Researcher: The target is a Ryr (ryanodine receptor) domain-containing protein from Catenuloplanes.

Target sequence: MSVFPIGTVAAVCHAANRALQTAIGDPRPSADIPEPWERAATEASIRAVLAGATPEELHDAWCALKVDDGWRYGPRRDPVTRTHPCLVPYDDLPEAERRKDALFHAIVRVLAGP

Starting minibinder: MKEKKKKKRIFKRRYKEFIKAVYKIIITSFKPGSSDSWESFLYRLKILIFIISRVSIVLFKFFDNNF

The two are predicted to dock like this:
């Protein structure tokens, strides 16, 4: 029973993440309108959550994709050097990142779930 | 339209559920060091209000386009 198309749920997730980034003072919040690749990635994550993926499973899958694309751990996200601070095991993620994951899962289950 | 009226009712229920879920996450998960201080609560309330206001724009645009 779904009133909300997957694209609408993805838009809500993007808006919530952006609002959170702004509220906590993130120096580089996401753009108001997501890039096509961002929307596609969000929709894929929504489908995974609905199929039963845990936050750890989503994180592990994301890490695998990044590593396959030549990314490695670095203390700061840098697309030029392909480094990212979240390329760590799920249990080593900063609390702030786990809170973002919890918010994402909650939104998906309420709006896209049964 | 019976289907449209049913979808409106589901939308309103899901919106209420959404507000409750975000409230729970922000109030319980964003505590700095499990602090219950008034300042910590106000900080989390600010985050909650900001998220709800931004997300509500998206959801009510969807509602206006479909009902």
């Amino acid at each position: 029973m779904s009133v909300f198309p997957i694209g609408t749920v993805a838009a809500v997730c993007h808006a919530a993440n952006r609002a959170l980034q702004t509220a906590i003072g993130d120096p580089r919040p996401s753009a108001d309108i997501p890039e096509p690749w961002e929307r596609a990635a969000t929709e894929a994550s929504i489908r995974a959550v609905l199929a039963g993926a845990t936050p750890e499973e989503l994180h592990d899958a994301w890490c695998a994709l990044k590593v396959d694309d030549g990314w490695r751990y670095g203390p700061r996200r840098d697309p030029v050097t392909r480094t990212h601070p979240c390329l760590v095991p799920y249990d080593d993620l900063p609390e702030a990142e786990r809170r973002k994951d919890a918010l994402f899962h909650a939104i998906v289950r309420v709006l896209a779930g049964p | 339209m019976k289907e449209k009226k049913k979808k409106k009712r589901i939308f309103k229920r899901r919106y209420k559920e959404f507000i409750k879920a975000v409230y729970k996450i922000i109030i319980t998960s964003f505590k700095p060091g499990s602090s219950d201080s008034w300042e910590s609560f106000l900080y989390r309330l600010k985050i909650l209000i900001f998220i709800i206001s931004r997300v509500s724009i998206v959801l009510f645009k969807f509602f206006d386009n479909n009902f």

Modeller: None of these binders has been made or tested, so every structure and binding effect is a prediction.

Researcher: The first trial mutates the binder with R14K, D36S and R54A. R14 lies against target F4 and hydrogen-bonds to the backbone of V110, G113 and P114. D36 has no lasting contact, and R54 touches target A19. What happens?

Modeller: Computed binding goes up, and this becomes the parent. K14 keeps those contacts and adds target L111, S36 stays uninvolved, and A54 meets target A15. Binder I47 gains target I24, while F18, K31 and I51 each lose a contact. Alanine may suit the target's alanine-rich helix better than arginine, but the three mutations can't be separated.

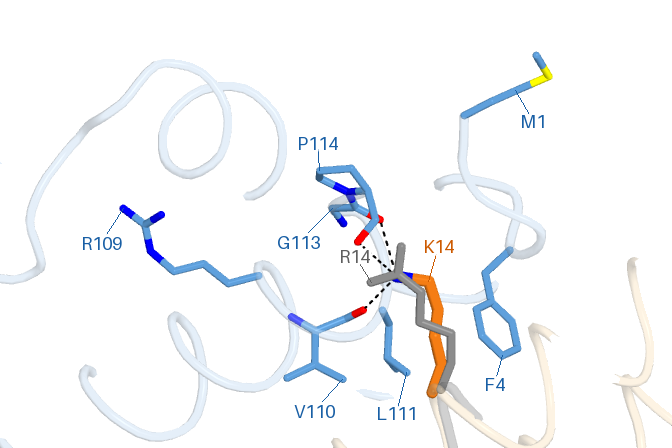
R14K near target F4, V110, L111, G113 and P114, with the old side chain gray, the new one orange and target residues blue. Throughout, dashed lines are the polar contacts of just the one model drawn; a bond that most other predictions lack is treated as absent in the text.

Researcher: What about S29D? The serine, in the binder's first helix, rests on target R99 and hydrogen-bonds to it.

Modeller: It is predicted to bind more tightly, so D29 joins the parent. The aspartate holds no steady contact, though binder I51 regains target A16. A negative charge near R99 might help from a distance, but the contacts don't explain the gain.

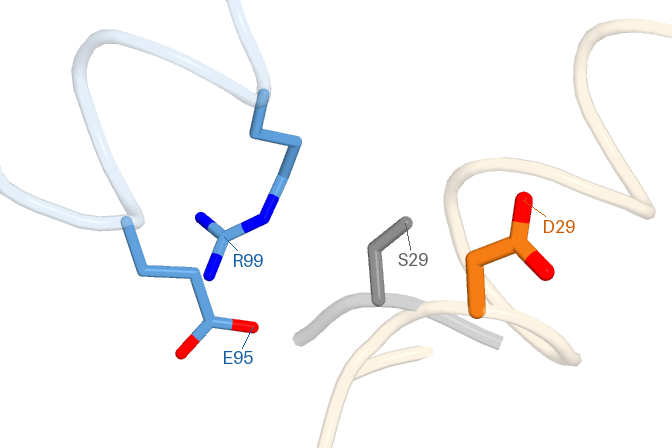
S29D with target E95 and R99.

Researcher: F62, in the second helix, covers target V3, F4, P5 and T8. How does F62W fare?

Modeller: Computed binding holds level, and the parent stays. Tryptophan covers the same residues, and binder Y43 picks up target I24. Phenylalanine probably already fills the useful part of this patch.

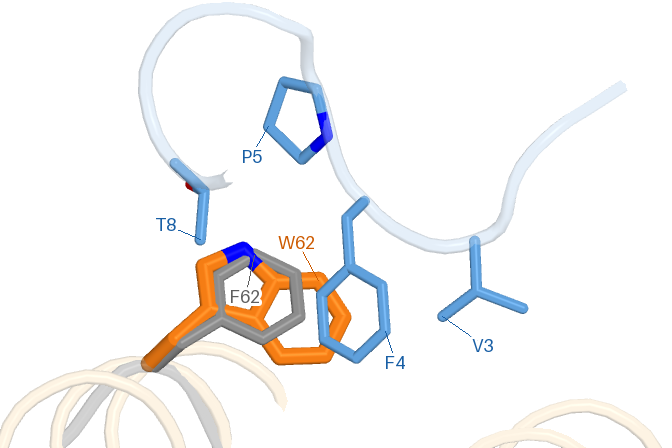
F62W against target V3, F4, P5 and T8.

Researcher: And V55R? That valine sits on target V12 and A16.

Modeller: Computed binding goes down sharply, with no reliable placement for the binder, so we keep valine. It faces small nonpolar side chains, which likely offer neither room for arginine nor a partner for its charge.

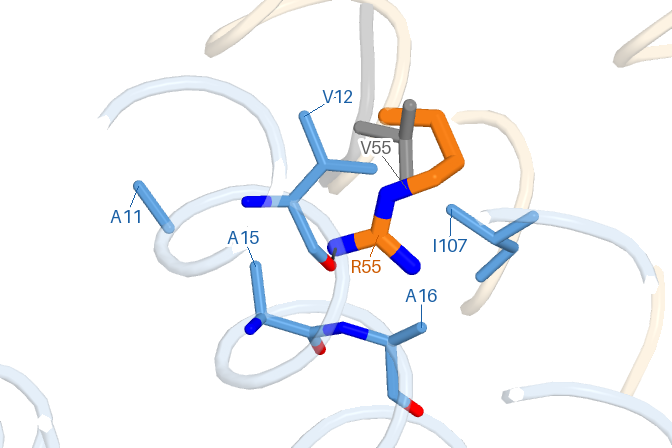
V55R among target A11, V12, A15, A16 and I107.

Researcher: I25V shortens a first-helix side chain that touches target A102. What follows?

Modeller: Predicted binding is about the same, and the mutation isn't kept. V25 touches target A102 and L103, and its backbone hydrogen-bonds to R99. Binder I47 gains target L20, and I51 gains L103. Small adjustments may make up for the missing carbon.

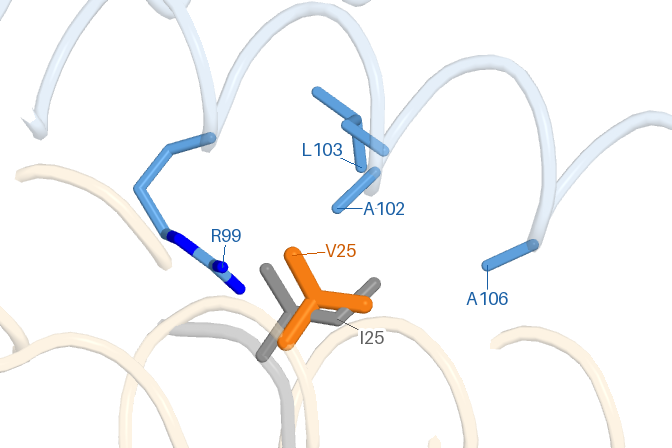
I25V beside target R99, A102, L103 and A106.

Researcher: Binder E17 leans on target V110. What does E17D do?

Modeller: It leaves computed binding essentially unchanged, and E17 remains. The shorter aspartate only grazes V110, while binder K14 adds a hydrogen bond to the backbone of target L111. The glutamate's contact seems to contribute little.

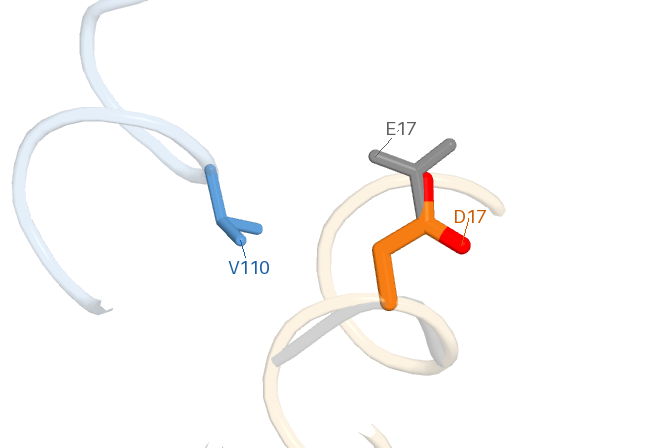
E17D next to target V110.

Researcher: Take K46R, F50M and A54K together. K46 touches target A23 and hydrogen-bonds to its backbone, F50 spans target A19, T22 and A23, and A54 meets A15.

Modeller: There's no real change in predicted binding, so the parent stands. R46 does what lysine did, M50 keeps T22 and A23, and K54 reaches A19. Binder I47 loses target I24. This edge appears to accept flexible side chains, and the tolerated K54 cautions against crediting the first trial's gain to alanine.

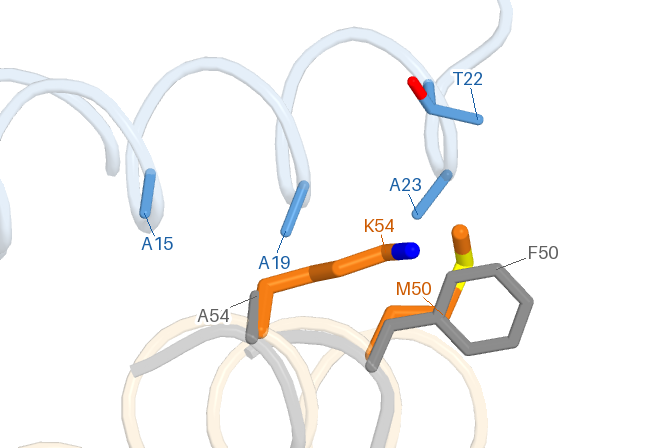
F50M and A54K along target A15, A19, T22 and A23.

Researcher: F18Y adds a hydroxyl to a binder ring that rests on target I107. How does that go?

Modeller: The variant is predicted to bind more weakly and is set aside. Y18 loses I107 and just brushes target V110 and L111. The hydroxyl may be awkward to accommodate among these nonpolar residues, displacing the ring.

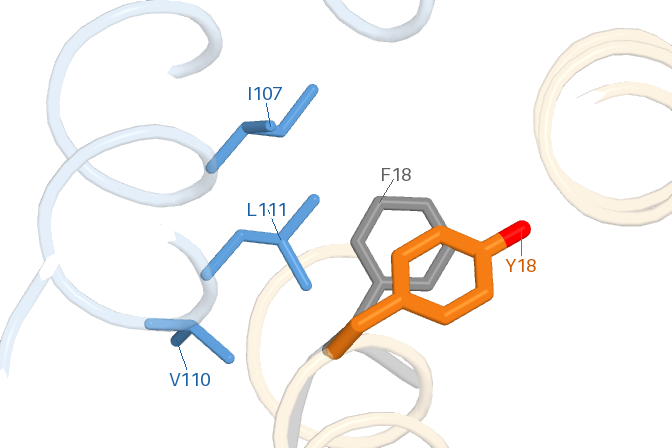
F18Y near target I107, V110 and L111.

Researcher: Next come E17Q, F50Q and F62A. On the target, E17 touches V110, F50 spans A19, T22 and A23, and F62 covers V3, F4, P5 and T8.

Modeller: Computed binding goes down, so none is kept. Q17 still touches V110, but Q50 retains only A23 and A62 only T8. Binder L59 gains target L111, while K7 loses V3 and I47 loses I24. Reduced nonpolar coverage is a plausible cause, though neither ring's removal is isolated.

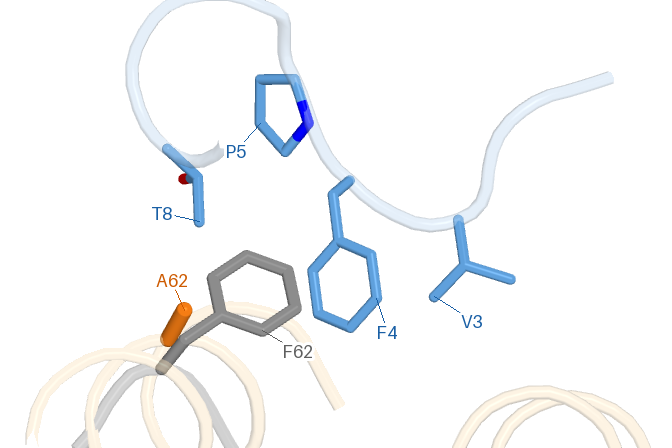
F62A with target V3, F4, P5 and T8.

Researcher: What of K7F, K14S and K46L? K7 touches target V3. K14 lies on target F4 and L111 and hydrogen-bonds to the backbone of V110, G113 and P114. K46 touches and hydrogen-bonds to target A23.

Modeller: This one is predicted to bind far more weakly, and the lysines stay. No dependable complex emerges. Serine is probably too short to reach the backbone oxygens at the target's C-terminus, and leucine's side chain cannot hydrogen-bond to A23. Either could matter, as could K7F.

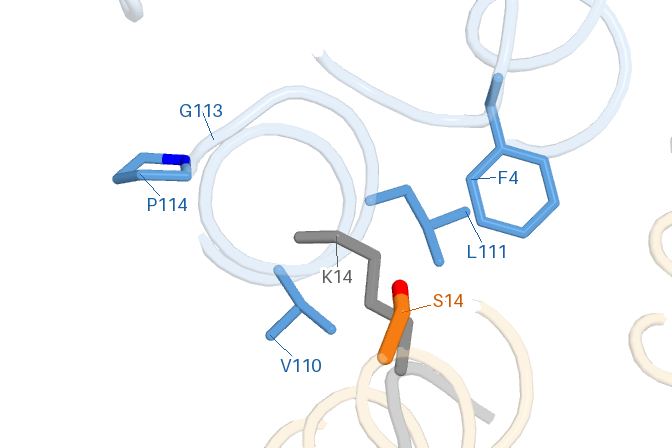
K14S, with the variant laid onto the parent's pose, near target F4, V110, L111, G113 and P114.

Researcher: Consider F18A, I25L and F67L. F18 rests on target I107, I25 touches target A102, and F67, at the binder's tail, has no stable contact.

Modeller: Computed binding goes up, and all three enter the parent. A18 only skims target V110 and L111, L25 touches A102 and L103, and L67 finds V3. Binder K14 gains target V110, F30 gains L20, and Y43 hydrogen-bonds to R99. Binder V22 loses target L103, and I51 and V55 lose A16. The helices may settle into a better fit, though no single mutation can be credited. The ring at 18 is dispensable here, so losing I107 may not be the whole story for tyrosine.

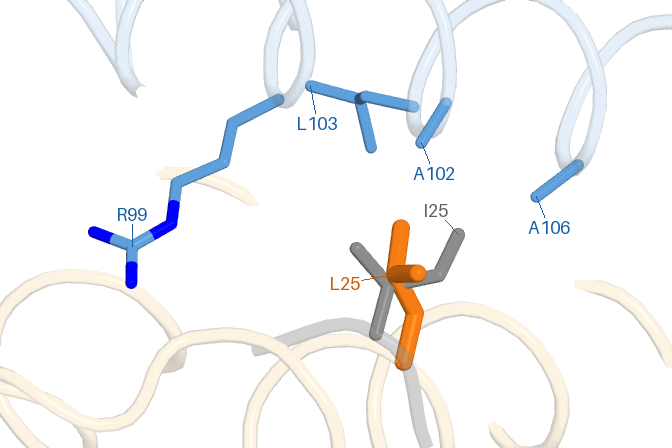
I25L beside target R99, A102, L103 and A106.

Researcher: Now A18L, D29E and V55K. A18 skims target V110 and L111, D29 now grazes target E95 and R99, and V55 sits on V12.

Modeller: Computed binding drops steeply, and the parent is retained. The binder has no trustworthy position from which to read contacts. K55 is the likeliest cause, since arginine alone there was so damaging, but the other mutations may contribute.

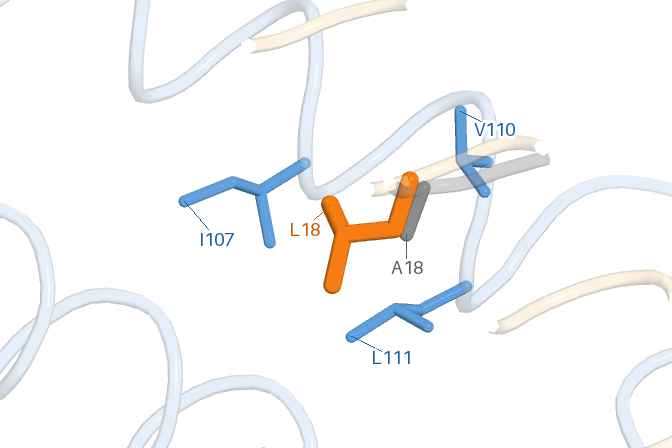
A18L near target I107, V110 and L111.

Researcher: How about S37A, V58Q and F63Y? Of these binder residues, only V58 holds a contact, with target A11 and V12.

Modeller: Predicted binding hardly moves, so they aren't carried forward. A37 and Y63 still make no lasting contact, and Q58 touches target V12 and A15. Position 58 probably lies near enough to the rim for an amide to reach water.

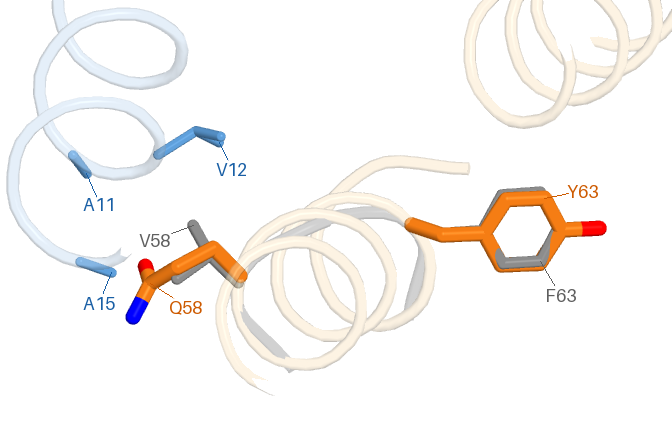
V58Q and F63Y, with target A11, V12 and A15.

Researcher: What happens with E17T, V55Y and L59K? E17 now grazes target V110, V55 sits on V12, and L59 nestles among target F4, V12 and L111.

Modeller: Computed binding goes down a long way, with no credible bound arrangement, and the parent stays. Tyrosine may crowd position 55, while K59 would put a charge in a hydrophobic cluster. Both look more suspect than T17, given how little E17D mattered.

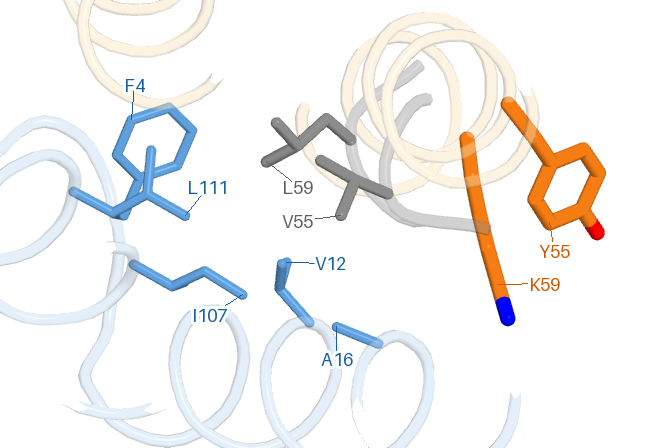
L59K and V55Y, with the variant laid onto the parent's pose, among target F4, V12, A16, I107 and L111.

Researcher: And V55I, V58Q and D64K? V55 touches target V12, V58 touches A11 and V12, and D64 has no regular partner.

Modeller: The variant is predicted to bind about as tightly as the parent, which we keep. I55 touches target V12 and I107, Q58 touches V12 and A15, and K64 stays free. Binder F30 and I47 lose target L20, and Y43 loses its hydrogen bond to R99. Position 55 apparently accepts an extra carbon if it remains compact and nonpolar.

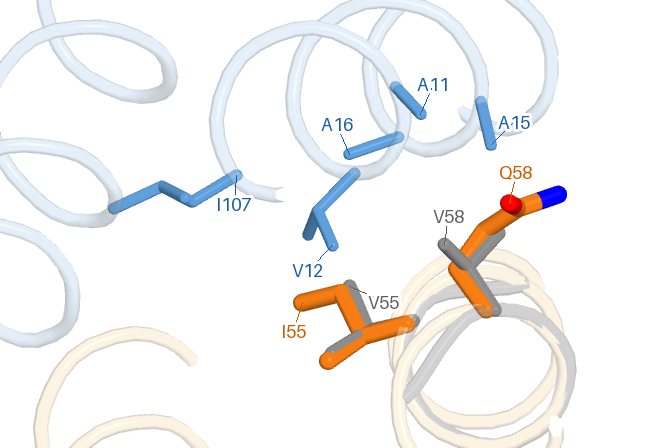
V58Q and V55I with target A11, V12, A15, A16 and I107.

Researcher: Then K46R, I51Q and L67K. K46 touches target A23 and hydrogen-bonds to its backbone, I51 lies on target L20 and L103, and L67 touches V3.

Modeller: It is predicted to bind much more weakly and isn't adopted. R46 keeps lysine's contacts, Q51 trades both leucines for a hydrogen bond to the backbone of target A16, and K67 lets go of V3. Binder E17 firms up against target V110, but K7 loses V3, K14 loses its packing on V110, and F30 loses L20. Since R46 was tolerated before, I suspect the polar amide at 51, although K67 may share the cost.

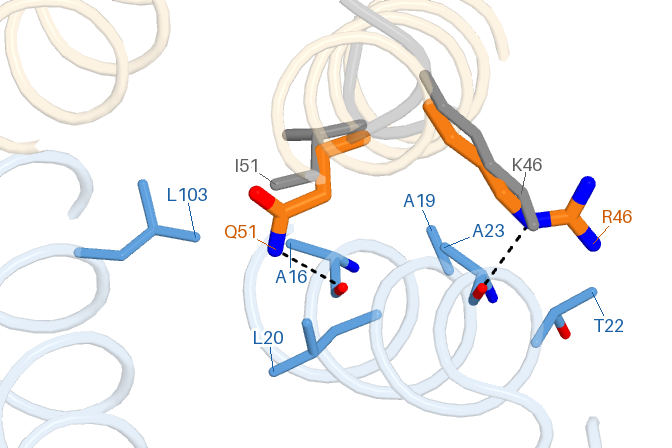
I51Q and K46R with target A16, A19, L20, T22, A23 and L103.

Researcher: Which design comes out best overall?

Modeller: The one carrying R14K, F18A, I25L, S29D, D36S, R54A and F67L. It is predicted to bind far more tightly than the start, with a confidently modelled interface.

Final sequence: MKEKKKKKRIFKRKYKEAIKAVYKLIITDFKPGSSSSWESFLYRLKILIFIISAVSIVLFKFFDNNL

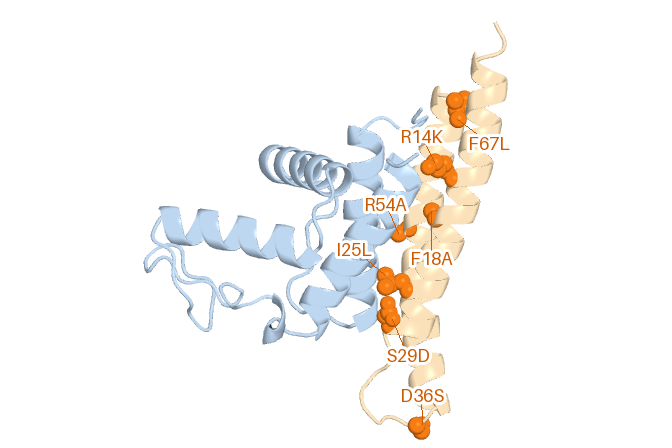
The whole final complex, with the target pale blue, the binder pale orange and side chains that differ from the start as orange spheres.

Researcher: So what does this target want from a binder?

Modeller: The predictions favor a nonpolar stripe along the binder's second helix: I47 and I51 on target L20, valine or isoleucine at 55 on V12, and L59 among F4, V12 and L111. An aromatic ring at 62 covers the target's N-terminal patch, and phenylalanine or methionine at 50 covers T22 and A23. From the first helix, an aliphatic residue at 25 meets target A102 and L103.

Around that core, they favor long basic side chains at binder 14 and 46, reaching the backbone of the target's C-terminus and A23. Aspartate is preferred to serine at 29, for unclear reasons, while 17, 54 and 58 appear more forgiving.

The clearest things to avoid are arginine at 55 and tyrosine at 18. Combined mutations also argue against lysine or tyrosine at 55, polar residues at 51 and 59, removing the rings at 50 and 62 together, and replacing the binder's contacting lysines all at once.